Design review: a minibinder for phenylglyoxylate dehydrogenase subunit gamma

A tryptophan set in a beta strand is the landmark of this site on NADH-dependent phenylglyoxylate dehydrogenase subunit gamma, with a helix on one side and loops nearby. The binder is a 70-residue miniprotein. Every structure and binding outcome here comes from computation, not experiment.

Target sequence: MAQFSRGLLAAGFGGQGILTLGQLVAYTAMNEGRFVTWIPSYGPEMRGGTANCSVVVSDAEIASPVVNHADAVVIMNQPSLEKFEKMVKPGGVLIYNSDLVTYKNPRTDVKVIPVPANSAAAEMGNDKVANVIALGALAEATDLMKPETCLETLKEKLGKKKAQLLELNINAFARGREIARNASR

Starting binder: MYYVSIKAPGSKNSPSFPVENEEQAKKVKEEIEEKIAKGEPVFKVSISDDEEQEIIYRGSGPLIIYVDER

Predicted starting complex, target first:
């Protein structure tokens, strides 16, 4: 019997919302009735304030919350590329913030998706949604979660905020999905 | 600086996060162990007087929670 199990590593600087991105993936998995773990980690310092998280999503009980070889990696800054690029499985997905990360020699055995998350957030008038744009790209490019469940989870976790902010996050998610679809052609 | 680390058997990497001092790190280790034993999938631990760290764990495999100084 085939078992569904996926590992995600998401990494960046603190303040880029990378931990929140991972939490939203984890909450989406719970809303889909799956087993999930989300564990944050902070390095002793790849330039101060670095953070990452490990997310495991599975139809079966999870033996280890540690992701050594990920099905997907989200990279939001240059130091995280250097550390985590090698941890994506062949056939996996690597999403990176192309506004802050230069990826000169991209791996050819994974699907590499550049996301200009900061520029796209700026076009929407709020730089704080860059992580939601990346989340949308992740939802579109992978089978970690259903994009519609992820959107409903996003609304649930942000639903007590002002309607303008909620609508902005909905649109940011959709923009991220569009970016990922266009990168695939 | 003191860190609380979460290790799974056979893994080479251990997610870790900083805690203010040694006594708080020991309390955090015990709190993680207690909350995992209770089966609470989403829980928070106090890493200082005014900061909390969320952990989401809905797994059943053996874990080692340890404290180290770095």
């Amino acid at each position: 019997m085939a078992q569904f199990s996926r590992g995600l590593l998401a990494a960046g600087f603190g303040g880029q919302g990378i931990l929140t991105l991972g939490q939203l993936v984890a909450y989406t998995a719970m809303n889909e009735g799956r087993f999930v773990t989300w564990i944050p980690s902070y390095g002793p310092e790849m330039r101060g304030g670095t953070a990452n998280c490990s997310v495991v999503v599975s139809d079966a009980e999870i033996a280890s919350p540690v992701v050594n070889h990920a099905d997907a990696v989200v990279i939001m800054n240059q130091p995280s590329l250097e550390k985590f690029e090698k941890m994506v499985k062949p056939g996996g997905v690597l999403i990176y913030n192309s506004d802050l990360v230069t990826y000169k020699n991209p791996r050819t055995d994974v699907k590499v998706i550049p996301v200009p998350a900061n520029s796209a957030a700026a076009e929407m008038g709020n730089d704080k949604v860059a992580n939601v744009i990346a989340l949308g790209a992740l939802a579109e490019a992978t089978d970690l979660m259903k994009p519609e469940t992820c959107l409903e989870t996003l609304k649930e976790k942000l639903g007590k905020k002002k309607a303008q902010l909620l609508e902005l996050n909905i649109n940011a998610f959709a923009r991220g999905r569009e970016i990922a679809r266009n990168a695939s052609r | 600086m003191y860190y609380v680390s979460i290790k799974a058997p056979g893994s080479k990497n251990s997610p870790s996060f900083p805690v203010e001092n040694e006594e708080q790190a020991k309390k955090v280790k015990e709190e993680i162990e207690e909350k995992i034993a209770k089966g609470e999938p989403v829980f928070k631990v106090s890493i200082s007087d005014d900061e909390e760290q969320e952990i989401i764990y809905r797994g059943s495999g053996p874990l080692i929670i340890y404290v180290d100084e770095r």

In the starting model, the binder's fourth strand pairs with target Val36 and Trp38, and its second strand with target Tyr42. Each step edits the working design, the best so far, and is compared with it. Edited residues always belong to the binder.

Step 1. The edits are Pro15 to Met, Glu54 to Lys and Ile56 to Tyr. Pro15 rests on target Ile39 and Val66, Glu54 hydrogen-bonds to target Gln23 and Tyr27, and Ile56 lies against target Tyr27, Met30 and Trp38. Predicted binding strength shrinks sharply. The variant has no reliable placement on the target. Tyrosine may crowd the space between helix and strand, but no single edit can be blamed.

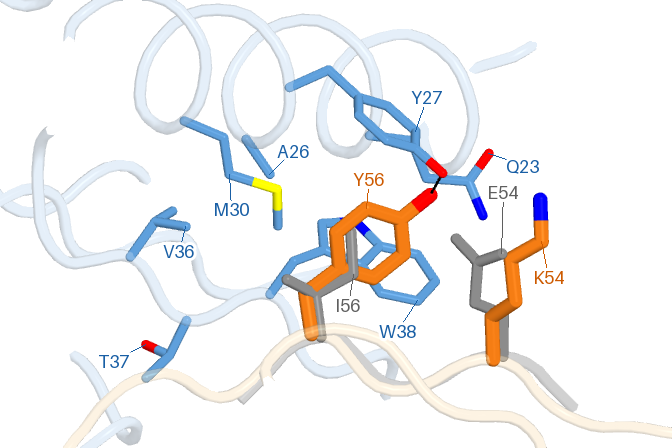
Ile56 to Tyr and Glu54 to Lys near target Gln23, Tyr27, Met30 and Trp38, with old side chains gray, new ones orange and target residues blue. Only one of the repeated predictions is pictured each time, with dashes for its possible hydrogen bonds; the description keeps to bonds found in a majority of the models.

Step 2. The edit is Gly59 to Trp, at a loop position that only grazes target Ile62. In the model, it appears to compromise binding severely. No dependable complex emerges, so contacts offer no explanation, though an indole may be too bulky for this loop.

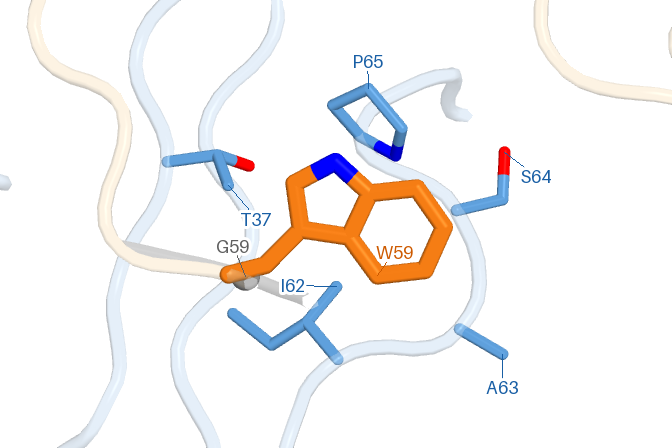
Gly59 to Trp beside target Thr37, Ile62 and Pro65.

Step 3. The edit is Ser11 to Asp, in a loop touching target Val66. The model says it greatly strengthens the interface, and it enters the working design. Asp11 keeps the Val66 contact and adds a hydrogen bond to target Ser64. A carboxylate is a good acceptor and probably ties the two loops together.

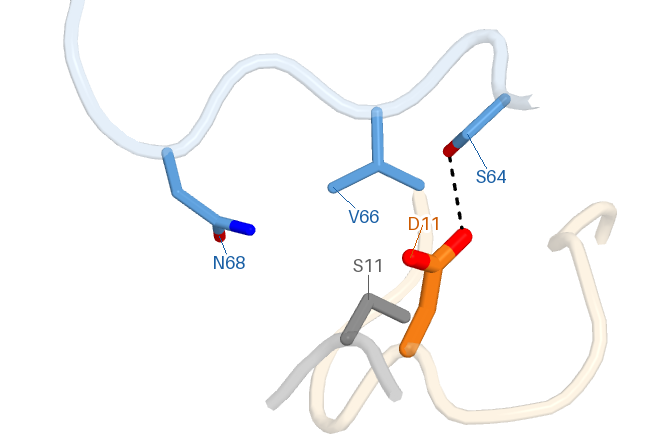
Ser11 to Asp with target Ser64, Val66 and Asn68.

Step 4. The edit is Lys7 to Ile, on the first strand, where lysine just brushes target Val66. The variant's predicted binding falls far below the working design's. Ile7 finds no lasting partner, and binder Ala8 and Asp11 both lose target Ser64. The branched side chain may act indirectly, by shifting the loop that follows.

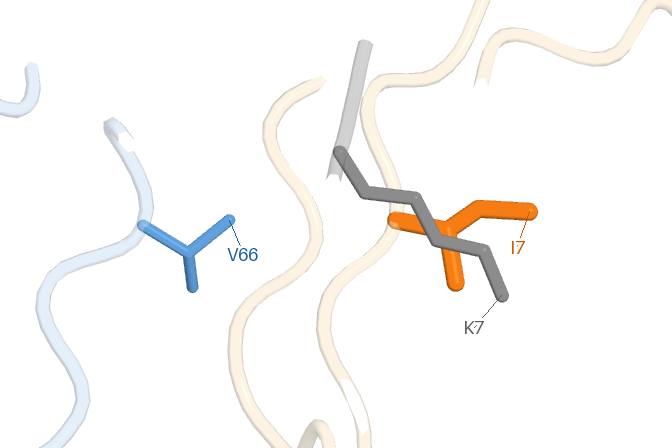
Lys7 to Ile near target Val66.

Step 5. The edit is Ser16 to Asn, on the second strand, where the backbone hydrogen-bonds to target Ser41 and Tyr42. The computed verdict is an impaired binder. Asn16 keeps both bonds and adds a backbone bond to target Pro40, so the contacts do not explain the decline.

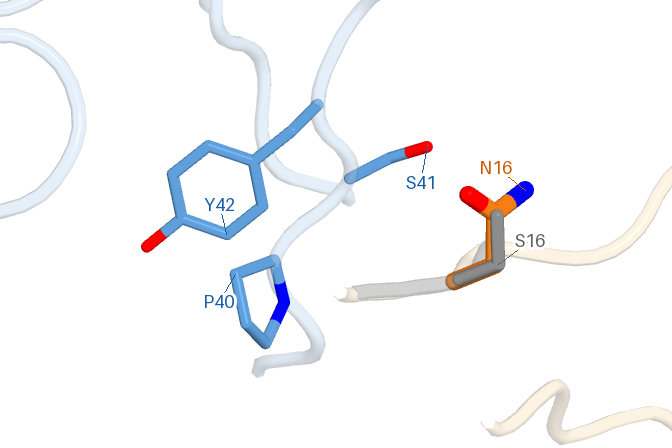
Ser16 to Asn along target Pro40, Ser41 and Tyr42.

Step 6. The edits are Glu54 to Lys, Ile56 to Val and Leu63 to Pro. Glu54 bonds to target Gln23 and Tyr27, Ile56 touches target Ala26, Tyr27, Met30 and Trp38, and Leu63 meets target Pro65. Expected binding strength shrinks. Lys54 loses Gln23, Val56 keeps only Trp38, and Pro63 lets go of the target. Valine seems too short to reach the helix, though any of these losses could matter.

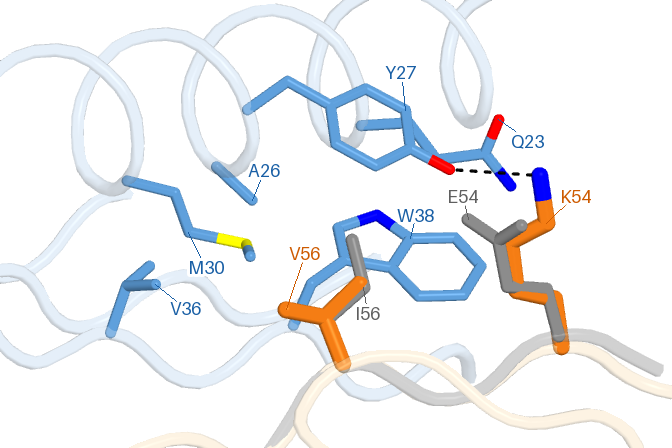
Ile56 to Val and Glu54 to Lys among target Gln23, Ala26, Tyr27, Met30 and Trp38.

Step 7. The edit is Gly61 to Ser, at a loop position with no persistent target contact. By the calculation, it appears to compromise binding. Ser61 bonds to the backbone of target Ile62 and touches target Ala63, but binder Ser60 loses its own backbone bond to Ile62 and binder Arg58 loses side-chain contact with target Val36. In this version of the loop, the exchange seems a poor one.

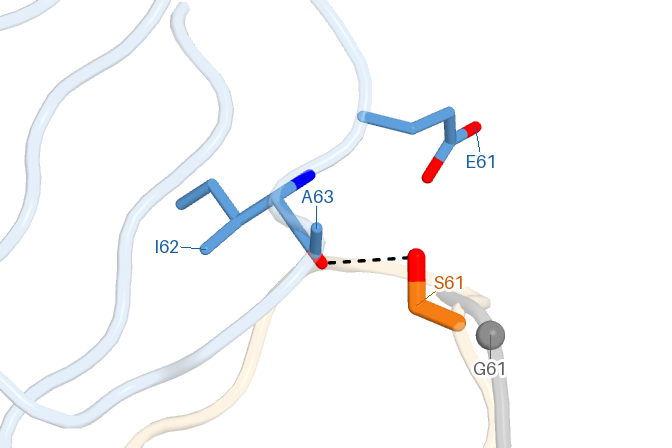
Gly61 to Ser beside target Glu61, Ile62 and Ala63.

Step 8. The edits are Ser14 to Thr, Pro15 to Ile and Pro18 to Lys, in and just before the second strand. Ser14 skims target Ser41 and Val66, Pro15 touches target Ile39, and Pro18 lies on target Tyr42 and Met46. The model says the set greatly strengthens the interface, and all three are carried forward. Thr14 has no regular partner, but Ile15 spans target Ile39, Ser41, Pro65 and Val66. Lys18 forms a backbone bond with Tyr42 and touches target Pro44. Binder Met1, Tyr3 and Asn13 also gain contacts. Proline has no backbone NH to donate, so replacing it plausibly improves strand pairing while isoleucine fills a hydrophobic patch, although the credit cannot be divided.

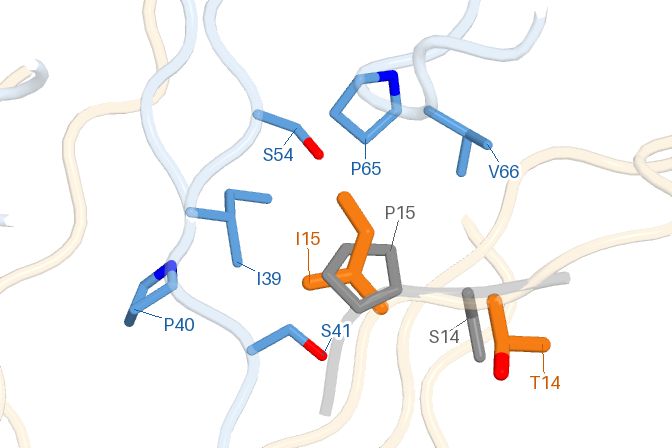
Pro15 to Ile and Ser14 to Thr near target Ile39, Ser41, Pro65 and Val66.

Step 9. The edits are Arg58 to Ala, Gly59 to Asn and Gly61 to Ser. Arg58 bonds to the backbones of target Arg34 and Val36 and lies on target Phe35, while the glycines make little or no contact. The variant's modelled binding outperforms the working design's, and all three edits are adopted. Ala58 keeps the Val36 backbone bond and touches target Met30. Asn59 settles on target Thr37 and Ile62, and both it and Ser61 bond to the Ile62 backbone. Since Ser61 alone lowers predicted binding in step 7, the gain probably comes from the other edits or from the combination.

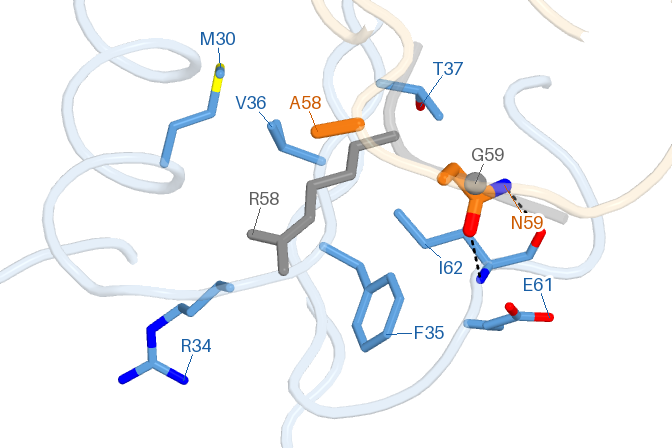
Arg58 to Ala and Gly59 to Asn with target Met30, Val36, Thr37 and Ile62.

Step 10. The edit is Ser61 to Ala, removing a side chain that bonds to the backbone of target Ile62. The predicted verdict is an equivalent binder, and the working design keeps serine. Ala61 instead touches target Glu61 and bonds to it through the backbone, which suggests the hydroxyl is dispensable.

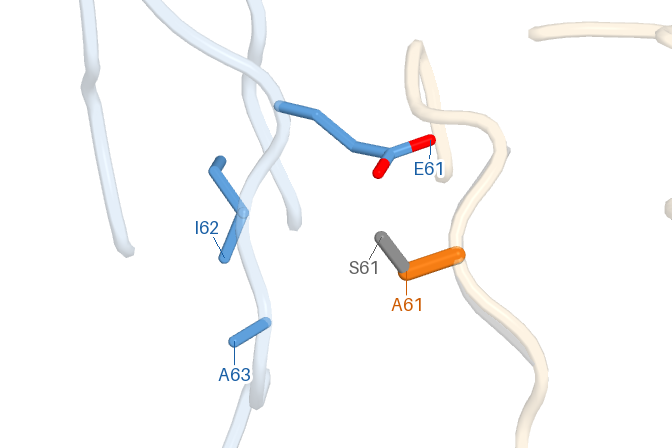
Ser61 to Ala beside target Glu61, Ile62 and Ala63.

Step 11. The edits are Phe17 to Leu, Ile56 to Thr and Asn59 to Gln. Phe17 leans on target Tyr42, Ile56 on target Gln23, Ala26, Tyr27 and Trp38, and Asn59 on target Thr37 and Ile62. Computed binding strength shrinks steeply. Leu17 trades Tyr42 for target Pro40, and Thr56 loses Gln23 and Tyr27 while gaining target Met30. Gln59 keeps its predecessor's contacts and adds target Phe35. Losing an aromatic pairing and placing a hydroxyl among hydrophobic groups are both plausible causes.

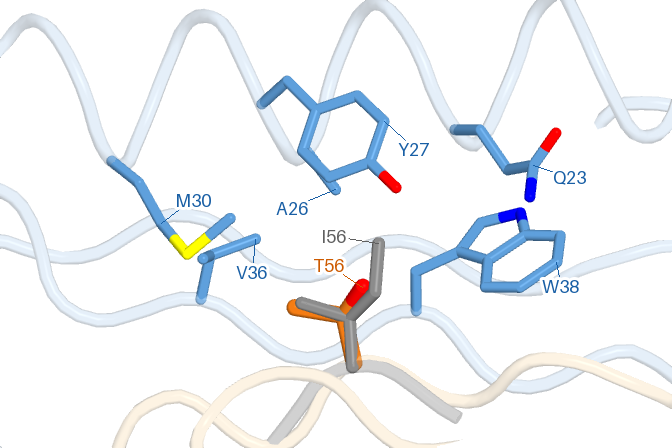
Ile56 to Thr among target Gln23, Ala26, Tyr27, Met30 and Trp38.

Step 12. The edits are Pro41 to Tyr, Ile55 to Leu and Asn59 to Ile. Pro41 touches target Met30, Ile55 lightly meets target Trp38, Ile39 and Pro40, and Asn59 bonds to the backbone of target Ile62. In the prediction, the set appears to compromise binding badly. The binder cannot be placed with confidence. Isoleucine lacks asparagine's hydrogen-bonding amide, but the cause remains open.

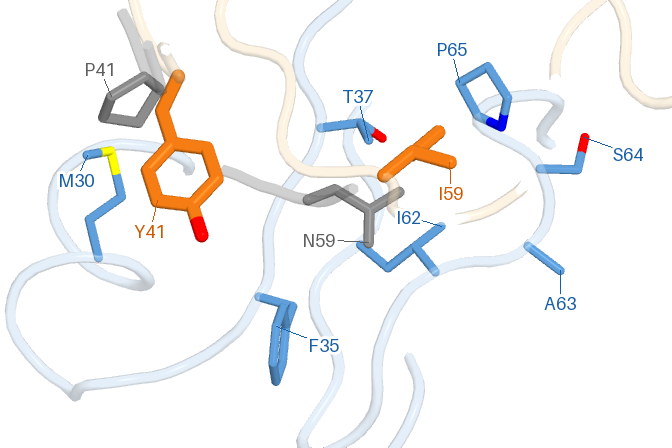
Asn59 to Ile and Pro41 to Tyr near target Met30, Thr37 and Ile62.

Step 13. The edits are Phe17 to Pro, Asn59 to Gly and Leu63 to Ala. The old residues contact target Tyr42, target Thr37 and Ile62, and target Pro65, respectively. The model says the set greatly weakens the interface. Pro17 only grazes target Ile39 and Pro40, Gly59 and Ala63 hold nothing steadily, and binder Lys18 loses its backbone bond to Tyr42. Proline probably distorts the strand while the smaller loop residues give up packing.

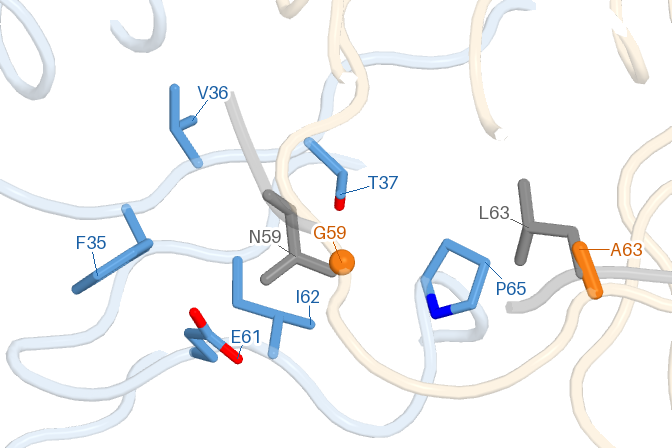
Asn59 to Gly and Leu63 to Ala near target Thr37, Ile62 and Pro65.

Step 14. The edits are Ala8 to Glu, Asp11 to Leu and Glu54 to Lys. Ala8 touches target Ser64, Asp11 bonds to it, and Glu54 bonds to target Gln23 and Tyr27. The variant's expected binding trails the working design's by a wide margin. Glu8 adds target Val66, Leu11 leaves Ser64 for target Asn68, and Lys54 touches target Trp38 but again loses Gln23. The bond between binder Lys18 and target Tyr42 also goes. Removing two hydrogen-bonding carboxylates is a likely contributor.

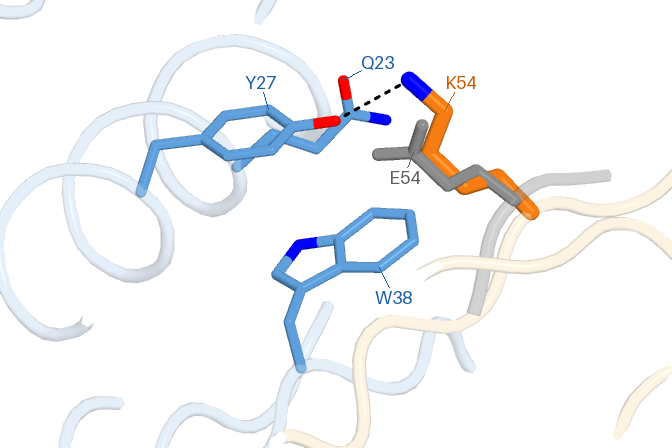
Glu54 to Lys with target Gln23, Tyr27 and Trp38.

Step 15. The edits are Asp11 to Ser, Ile15 to Tyr and Ile55 to Gln. Asp11 bonds to target Ser64, Ile15 covers the patch around target Ile39 and Val66, and Ile55 skims the target strand near Trp38. The modelled verdict is a severely impaired binder. No credible bound arrangement results. Reversing step 3 probably costs something, and tyrosine may overfill the patch.

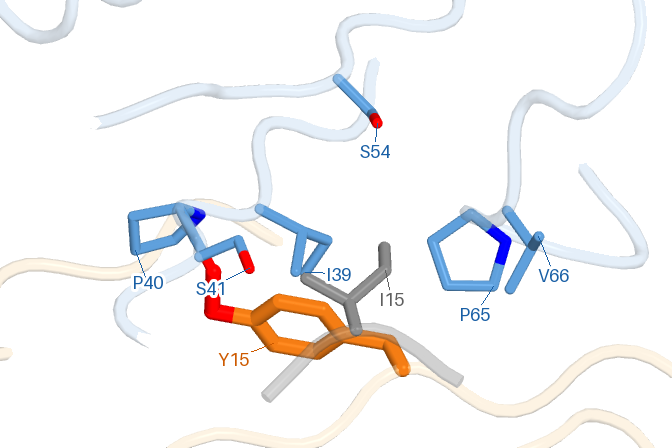
Ile15 to Tyr near target Ile39, Ser41, Pro65 and Val66.

Step 16. The edits are Ala8 to Gln, Phe17 to Ile and Glu54 to Tyr. The old residues engage target Ser64, target Tyr42, and target Gln23 and Tyr27, respectively. Predicted binding strength shrinks dramatically. Gln8 adds target Ala63, Ile17 leaves Tyr42, and Tyr54 lies on Gln23 and target Trp38 without either of glutamate's hydrogen bonds. Binder Ser16 and Lys18 both lose their backbone bonds to Tyr42, suggesting that the second strand is coming unpaired.

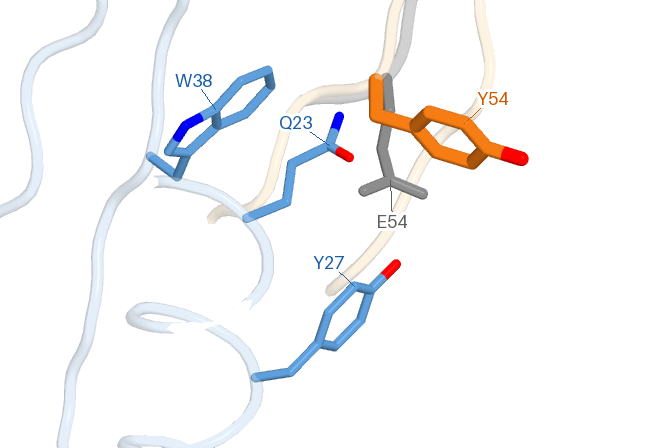
Glu54 to Tyr with target Gln23, Tyr27 and Trp38.

The best design is the one from step 9, combining Asp11, Thr14, Ile15, Lys18, Ala58, Asn59 and Ser61. Its interface is modelled with confidence, and it is predicted to bind far better than the starting binder.

Final binder: MYYVSIKAPGDKNTISFKVENEEQAKKVKEEIEEKIAKGEPVFKVSISDDEEQEIIYANSSPLIIYVDER

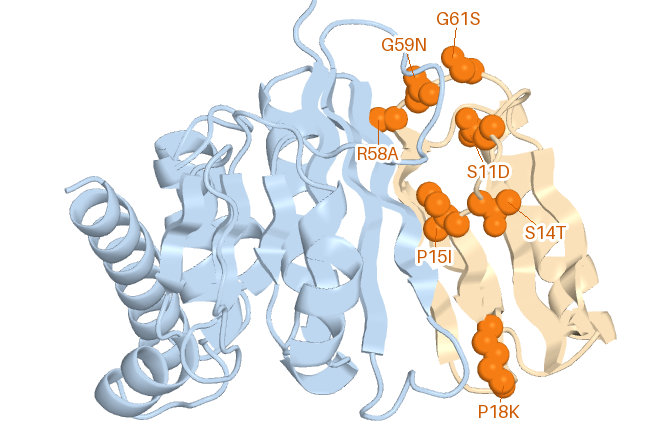
The whole final complex, with the target pale blue, the binder pale orange and side chains that differ from the start as orange spheres.

The predictions favor a binder that pairs two strands with this target: binder positions 56 and 58 with target Trp38 and Val36, and binder positions 16 and 18 with target Tyr42. They favor an acidic residue at binder position 11 for target Ser64, and a branched hydrophobic one at 15 for target Ile39, Pro65 and Val66. On evidence from combined edits only, which includes that for position 15, they also favor binder Phe17 against target Tyr42, Glu54 for target Gln23 and Tyr27, Ile56 between the target helix and Trp38, and a small Ala58 followed by an amide at 59 for target Ile62. In that loop, binder position 61 accepts serine or alanine.

The predictions disfavor binder Trp59, Ile7 and Asn16, each tested alone, and less directly proline in the second strand or tyrosine at binder positions 15, 54 and 56. An added hydrogen bond is not enough on its own, as steps 5 and 7 show, so each new contact should be weighed against what its neighbors lose.